Q: The target is an HTH araC/xylS-type domain-containing protein from Acetobacter.

Target sequence: MLRHAGMSERSFRRHFHGETGMTWQDWIAQARLFHAANLLAEGQRVTDVAADVGYASLSAFAKAFTNLMGISPVRFRDL

Starting antibody Fv, numbered sequentially along each chain: VH: QVQLQQSGPELVRPGVSVKISCKGSGYTRNLRDAHWVKQSHAESLEWIGVIDLGDGETNYNQKFKDKATMTVDISSSTAYLELARLTSEDSAIYYCARSLGSNFPMTYWGQGTLVTVSS VL: DIVMTQTPKFLLVSAGDKVTITCKASQSIRFFLTWYQQKPGQSPKLLIYYVSYRAAGVPDRFTGSGYGTDFTFTISTVQAEDLAVYFCQQTNSYPPTFGGGTKVEIK

Predicted starting complex, target first:
């Protein structure tokens, strides 16, 4: 549940964007993908990592990860 | 398991140079960034720079660009830090650390190398 | 360079107490905020990265929160083995910079 100092969700998201220059959704998505990179580097299975960071499909995860990192999750893990 | 083994302590006189090493083992190839960090005292950590173990590219903290030289031996997975024209202000513990790249945490750290510059 | 101001510099607490450490960045570092633990005579150890993700093997009593410029690290129920210096670090921009550290002593 999204809470910050008694703010409504909409007020928090606006305050967050003003303070950080990112939307809350972009923040969550990017942080999850960077976290996924750390999990992949530990050798975790690509399908498990995708689920752990909140993607419903492996193809959606792979696309987002590759777009951010410049390399597919499978290749990144296997480096 | 990733392990970073640094060369032993150095006791040197002012004006000389020292070269310390950091040899990695058990690492995944995606841990390409080797960082060097200076600890002058218990509550002072300063980033010296980073070198890419894959291609030898460097990024130095401007504070250290005239003091420090980083190199790598890719075949042995060993990073080196050379400190030039040492003064008492260079006495510190020097750590190597490894990360996945820019914007990533320094996940693995060497045991540290104590450099003591005596007059 | 981005200055990381860490407070307090020193905490003397009893086992079971809650420890709270604050780290403030001189400009936004987004989520690129890391916490390290350095026990006496040891190297720094990664505890928390990207504000709130615990590294492998780090107990649940260690948590982090915050965004932008204001970040908080908490030990919910401090234990004797938590005696250490704690550092925040930003990796948003080169050069990555550390906070000044917080020494936590138990007793």
């Amino acid at each position: 549940m999204l809470r910050h100092a008694g703010m409504s969700e909409r007020s928090f998201r606006r305050h967050f964007h003003g303070e950080t220059g990112m939307t809350w959704q972009d923040w969550i998505a990017q942080a999850r993908l960077f976290h996924a990179a750390n999990l992949l580097a530990e050798g975790q299975r690509v399908t498990d990592v995708a689920a752990d960071v909140g993607y419903a499909s492996l193809s959606a995860f792979a696309k987002a990860f590759t777009n951010l990192m410049g390399i597919s999750p499978v290749r990144f893990r296997d480096l | 398991q990733v392990q970073l083994q640094q060369s032993g302590p150095e006791l040197v006189r002012p004006g000389v140079s020292v070269k310390i090493s950091c040899k990695g083992s058990g690492y995944t190839r995606n841990l390409r960034d080797a960082h060097w960090v200076k600890q002058s005292h218990a509550e002072s950590l300063e980033w010296i720079g980073v070198i890419d173990l894959g291609d030898g590219e460097t990024n130095y903290n401007q504070k250290f660009k005239d003091k420090a030289t980083m190199t790598v031996d890719i075949s042995s997975s060993t990073a080196y830090l050379e400190l030039a024209r040492l003064t008492s202000e260079d006495s510190a513990i020097y750590y190597c650390a490894r990360s996945l790249g820019s914007n990533f945490p320094m996940t693995y750290w060497g045991q540290g190398t104590l450099v003591t510059v005596s007059s | 360079d981005i200055v990381m101001t860490q407070t307090p510099k020193f905490l003397l607490v009893s086992a079971g107490d809650k420890v709270t450490i604050t780290c403030k960045a001189s400009q936004s570092i987004r989520f690129f905020l890391t916490w390290y633990q350095q026990k006496p005579g040891q190297s720094p150890k990664l505890l928390i990265y990207y504000v709130s993700y615990r590294a492998a093997g780090v107990p649940d009593r260690f948590t982090g929160s915050g965004y932008g410029t204001d970040f908080t690290f908490t030990i919910s129920t401090v234990q004797a083995e938590d005696l250490a210096v704690y550092f925040c670090q930003q990796t948003n921009s080169y050069p990555p910079t550390f906070g000044g550290g917080t020494k936590v002593e138990i007793k």

A: All structures and binding outcomes here are computed predictions, judged by scoring the modelled interface, rather than measurements.

Q: What does mutating heavy-chain asparagine 30 to aspartate do?

A: The design is far inferior by the score. In CDR-H1, Asn30 rests against the target's Ala41 and Leu79, whereas the variant cannot be placed reliably. A negative charge may be unwelcome near the target's Asp78 and chain end.

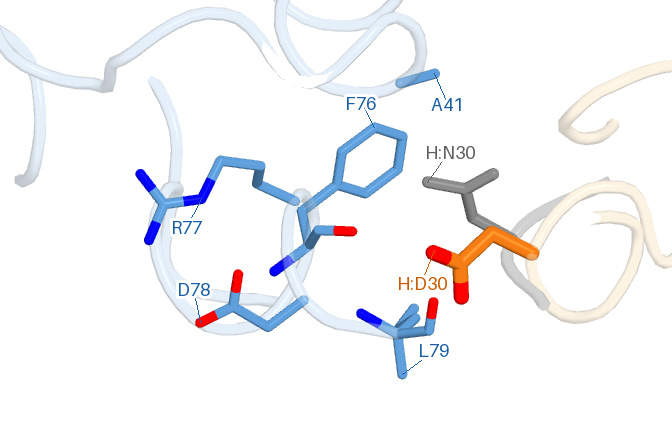
Heavy-chain asparagine 30 to aspartate, overlaid on the earlier pose near target Ala41 and Leu79, with the old side chain gray, the new orange and the target blue. In every panel, a dashed line is a polar contact in that particular model; the text follows the consensus of the predictions, so the two can differ.

Q: What about heavy-chain threonine 107 to serine, with light-chain arginine 30 to isoleucine, phenylalanine 31 to leucine and tyrosine 53 to phenylalanine?

A: By the score this is inferior, and its pose is uncertain. Light-chain Phe31 in CDR-L1 covers the target's Met22, Trp27, Gln30, Ala31 and Phe34, so losing that ring could matter, though no mutation is isolated.

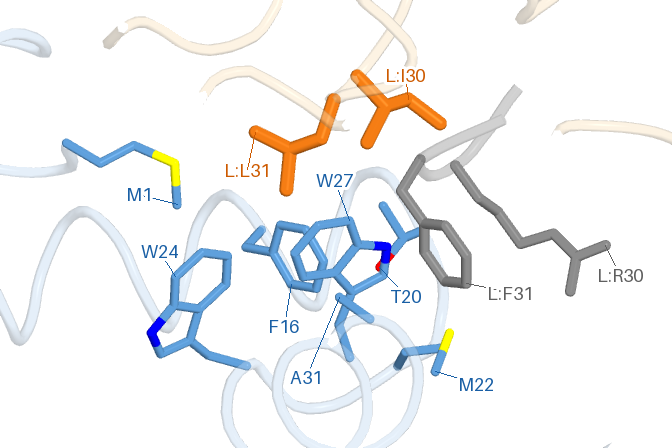
Light-chain arginine 30 to isoleucine and phenylalanine 31 to leucine, near target Met22 and Trp27.

Q: And heavy-chain asparagine 30 to lysine with serine 102 to arginine?

A: This pair is superior by the score and becomes the baseline. Lys30 keeps the contacts with target Ala41 and Leu79 and reaches Arg77, hydrogen-bonding to its backbone. Position 102 has no lasting contact before or after, so the long, positive lysine is the likelier contributor.

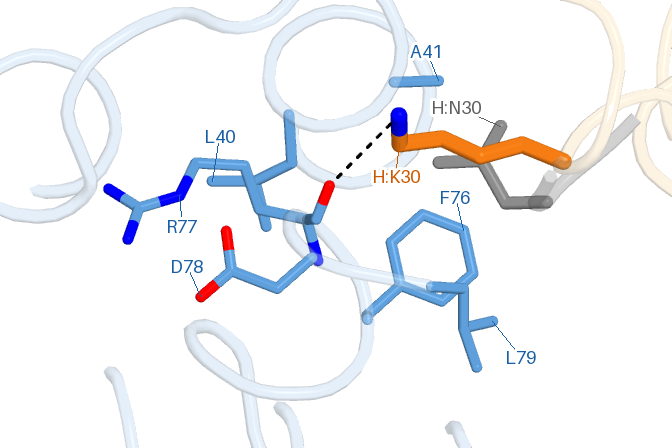
Heavy-chain asparagine 30 to lysine, near target Ala41, Arg77 and Leu79.

Q: How do heavy-chain arginine 29 to lysine and phenylalanine 104 to tyrosine fare, with light-chain serine 28 to glycine and tyrosine 50 to phenylalanine?

A: They score as inferior to the baseline. Heavy-chain Tyr104 in CDR-H3 gains a hydrogen bond to the backbone of target Phe34 but loses Met69. Heavy-chain Lys29 and light-chain Gly28 give up faint contacts, while light-chain Phe50 still meets target Phe34 and His35. The cost cannot be assigned to one mutation.

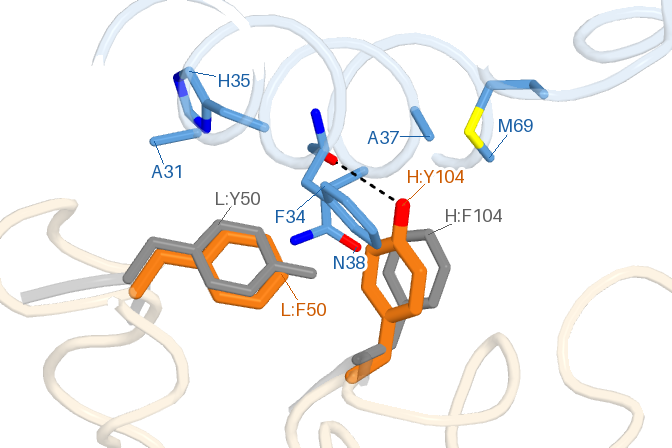
Heavy-chain phenylalanine 104 to tyrosine and light-chain tyrosine 50 to phenylalanine, near target Phe34, His35 and Met69.

Q: What follows from heavy-chain lysine 30 to threonine, alanine 34 to methionine and leucine 100 to proline, plus light-chain arginine 30 to glycine?

A: The result is inferior by the score. Heavy-chain Thr30 bonds to the backbone of target Ala41 instead of Arg77 and loses Leu79. Heavy-chain Pro100 keeps Ala41 but drops Asn38 and Phe76, and light-chain Gly30 leaves Met22. Together, the shorter side chains seem to thin the interface.

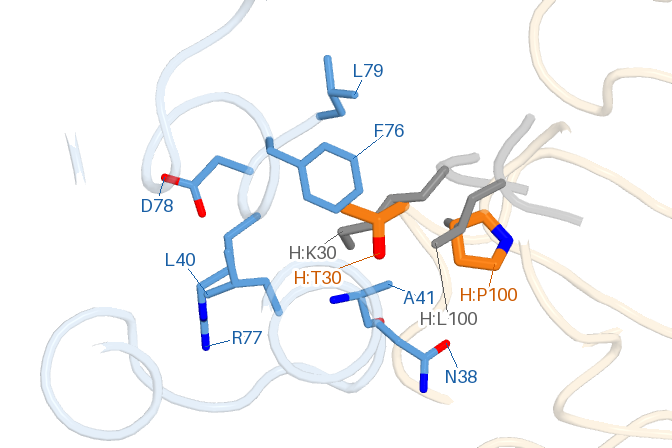
Heavy-chain lysine 30 to threonine and leucine 100 to proline, near target Ala41, Phe76 and Arg77.

Q: And light-chain phenylalanine 32 to leucine with tyrosine 53 to proline?

A: That design is far inferior by the score. The original rings lie against the target's Phe34 and His35, respectively, and the variant has no dependable pose. Losing aromatic contact may hurt, and proline could also distort CDR-L2.

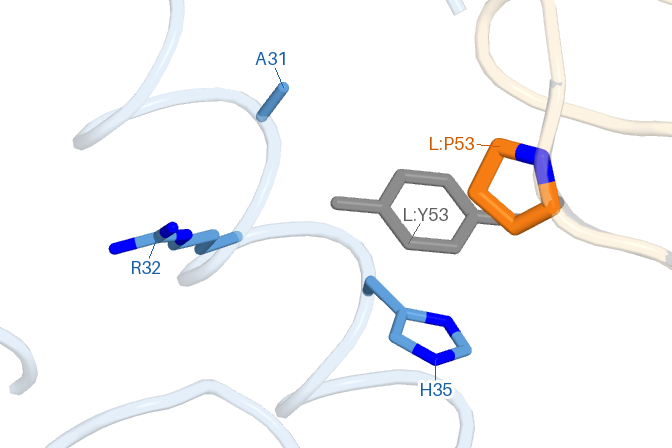
Light-chain tyrosine 53 to proline, overlaid on the earlier pose near target His35.

Q: What about heavy-chain threonine 107 to leucine with light-chain phenylalanine 31 to valine?

A: The score marks it inferior. Heavy-chain Leu107 only grazes target Asn38, as threonine does. Light-chain Val31 retains target Trp27 and Ala31 but loses Met22, Gln30 and Phe34. Although heavy-chain Asn103 picks up Phe34, valine is probably too small for this broad patch.

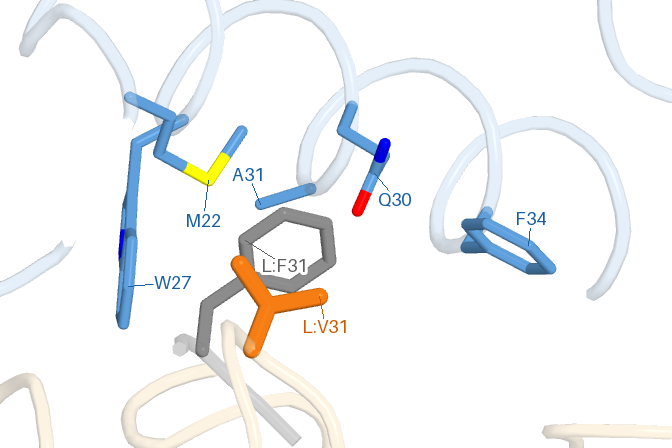
Light-chain phenylalanine 31 to valine, near target Met22, Trp27 and Phe34.

Q: What does light-chain tyrosine 50 to valine do alone?

A: It is superior by the score and is carried forward. This CDR-L2 position trades the target's Phe34 and His35 for Ala31. Heavy-chain Leu100 gains target Ala37 and Asn103 gains Phe34, while light-chain Arg30 loses Met22. A compact side chain may let the target helix settle closer to CDR-H3.

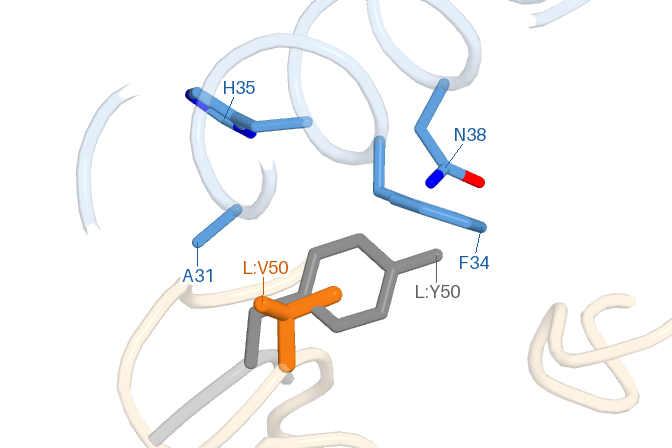
Light-chain tyrosine 50 to valine, near target Ala31, Phe34 and His35.

Q: How about light-chain arginine 30 to serine, tyrosine 49 to aspartate, tyrosine 53 to serine and alanine 56 to serine?

A: Against the new baseline, this is far inferior by the score, with no trustworthy placement. Both tyrosines contact the target's His35, and framework Tyr49 also hydrogen-bonds to it and touches Asn38. Small polar replacements plausibly leave that surface uncovered.

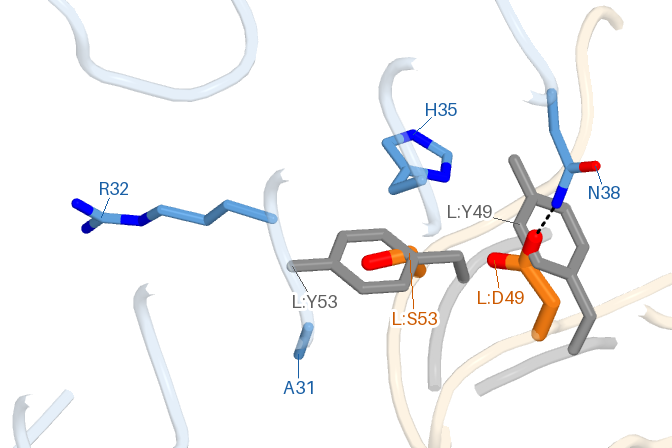
Light-chain tyrosine 49 to aspartate and tyrosine 53 to serine, near target His35 and Asn38.

Q: And heavy-chain arginine 102 to tyrosine and proline 105 to alanine, with light-chain phenylalanine 31 to tryptophan and tyrosine 53 to arginine?

A: These prove far inferior by the score. The heavy-chain positions make only marginal contacts, whereas light-chain Phe31 meets the target's Trp27 patch and Tyr53 meets His35. Tryptophan might crowd the former and arginine suit the latter poorly, but the pose is too uncertain to tell.

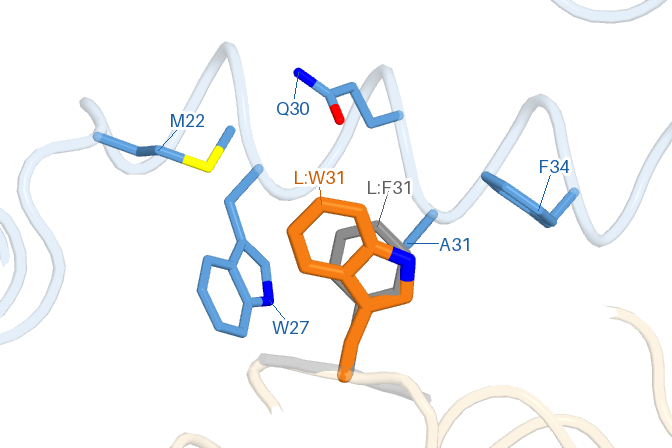
Light-chain phenylalanine 31 to tryptophan, overlaid on the earlier pose near target Trp27 and Phe34.

Q: What happens with light-chain serine 28 to leucine?

A: The design is about level by the score, so the baseline stays. Leucine brushes the target's Glu19 and Thr20, where serine has no stable contact, but light-chain Tyr67 loses Thr20. The changes may cancel.

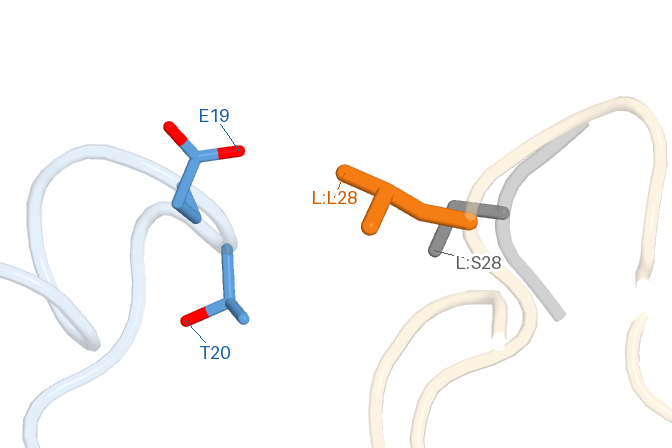
Light-chain serine 28 to leucine, near target Glu19 and Thr20.

Q: And light-chain tyrosine 49 to arginine?

A: By the score, it is far inferior. Arginine keeps target Asn38 and forms a salt bridge with Glu42, but loses both the contact and the hydrogen bond with His35. Heavy-chain Leu100 also loses target Ala37. The charge pair apparently cannot replace tyrosine's fit against the histidine.

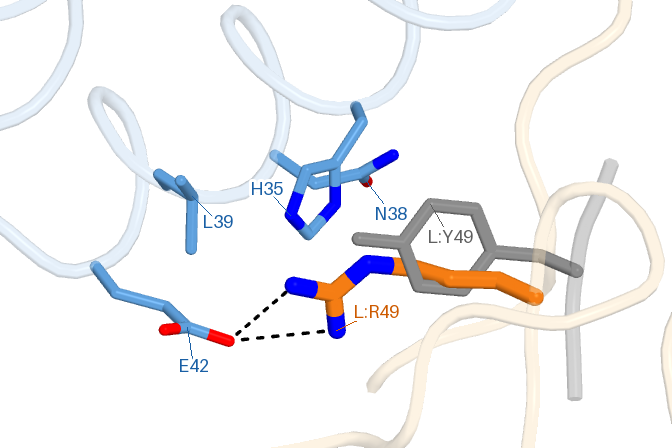
Light-chain tyrosine 49 to arginine, near target His35, Asn38 and Glu42.

Q: What about heavy-chain glycine 54 to serine, leucine 100 to tyrosine and threonine 107 to arginine, with light-chain serine 28 to leucine?

A: This combination is superior by the score and becomes the baseline. Heavy-chain Tyr100 keeps target Ala41 and hydrogen-bonds to Glu42, giving up Ala37, Asn38 and Phe76, while heavy-chain Phe104 gains the latter two. Heavy-chain Arg107 turns a slight touch on Asn38 into a hydrogen bond and adds a salt bridge to Glu42.

Light-chain Leu28 meets target Thr20, Val51 takes over Trp27 from Arg30, and heavy-chain Ser54 stays clear of the target. Since Leu28 alone is neutral, the polar bonds are the likelier explanation, though neither CDR-H3 mutation is isolated.

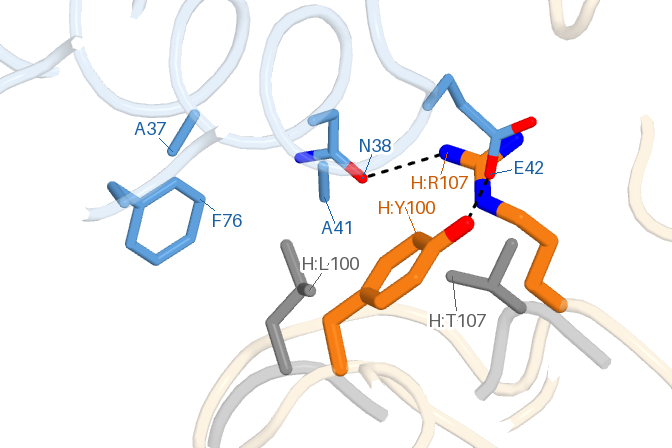
Heavy-chain leucine 100 to tyrosine and threonine 107 to arginine, near target Asn38, Ala41 and Glu42.

Q: How do heavy-chain phenylalanine 104 to asparagine and light-chain valine 51 to threonine compare?

A: They are inferior by the score. Heavy-chain Asn104 hydrogen-bonds to target Asn38 but abandons Ala37 and Phe76, light-chain Thr51 loses Trp27, and heavy-chain Arg107 fits less closely against Glu42. One hydrogen bond seems poor compensation for the lost nonpolar contact.

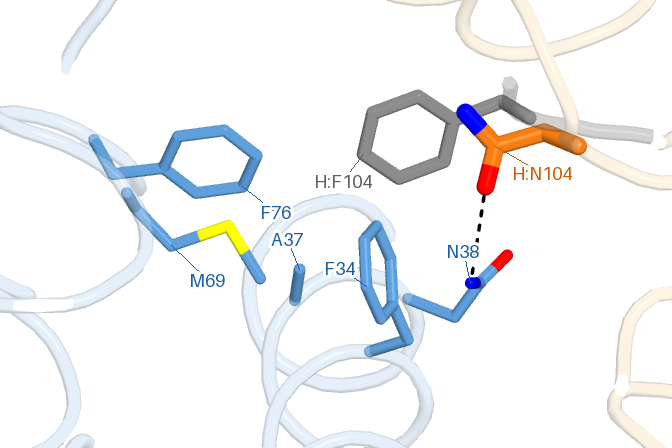
Heavy-chain phenylalanine 104 to asparagine, near target Ala37, Asn38 and Phe76.

Q: And heavy-chain arginine 29 to lysine, phenylalanine 104 to tyrosine and proline 105 to leucine, with light-chain tyrosine 53 to phenylalanine?

A: The score rates this far inferior. Light-chain Phe53 keeps target His35 and adds Arg32, and heavy-chain Leu105 meets Asn38. However, heavy-chain Lys29 and Tyr104 hold no contact, and Tyr100 and Arg107 lose their hydrogen bonds to target Glu42 and Asn38. CDR-H3 may have shifted.

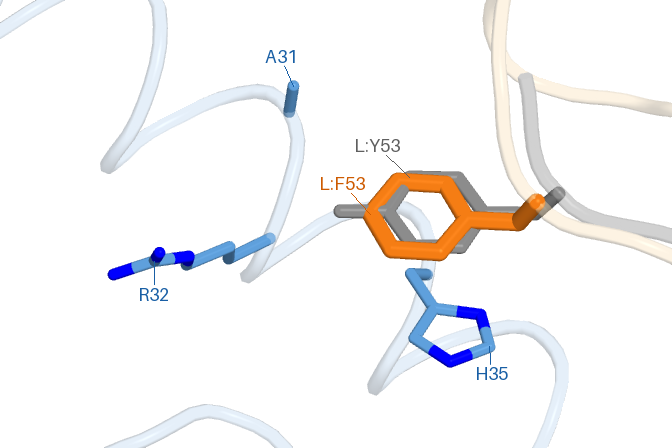
Light-chain tyrosine 53 to phenylalanine, near target Arg32 and His35.

Q: Which design is best overall?

A: The one carrying heavy-chain Lys30, Ser54, Tyr100, Arg102 and Arg107 with light-chain Leu28 and Val50. It is far superior to the start by the score, with a confidently predicted interface.

Its sequence: VH: QVQLQQSGPELVRPGVSVKISCKGSGYTRKLRDAHWVKQSHAESLEWIGVIDLSDGETNYNQKFKDKATMTVDISSSTAYLELARLTSEDSAIYYCARSYGRNFPMRYWGQGTLVTVSS VL: DIVMTQTPKFLLVSAGDKVTITCKASQLIRFFLTWYQQKPGQSPKLLIYVVSYRAAGVPDRFTGSGYGTDFTFTISTVQAEDLAVYFCQQTNSYPPTFGGGTKVEIK

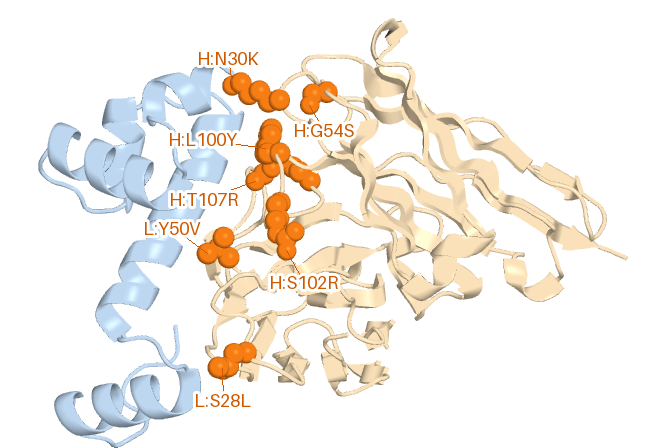
The final complex, with the target pale blue, the binder pale orange and side chains differing from the start as orange spheres.

Q: What does this target want from a binder?

A: The predictions favor aromatic cover along the target helix: light-chain Phe31 and Phe32 around Trp27 and Phe34, light-chain Tyr49 and Tyr53 at His35, and heavy-chain Phe104 at Ala37 and Phe76. Light-chain position 50 prefers compact valine to tyrosine, and framework Tyr67 covers the target's Phe12 and Phe16.

The favored design also has hydrogen-bond donors: heavy-chain Tyr100, Arg107 and Tyr108 around target Glu42, and heavy-chain Lys30 at the backbone of target Arg77. The predictions argue against aspartate at heavy-chain 30, shrinking light-chain Phe31, and sacrificing light-chain Tyr49 or heavy-chain Phe104 for a new polar bond.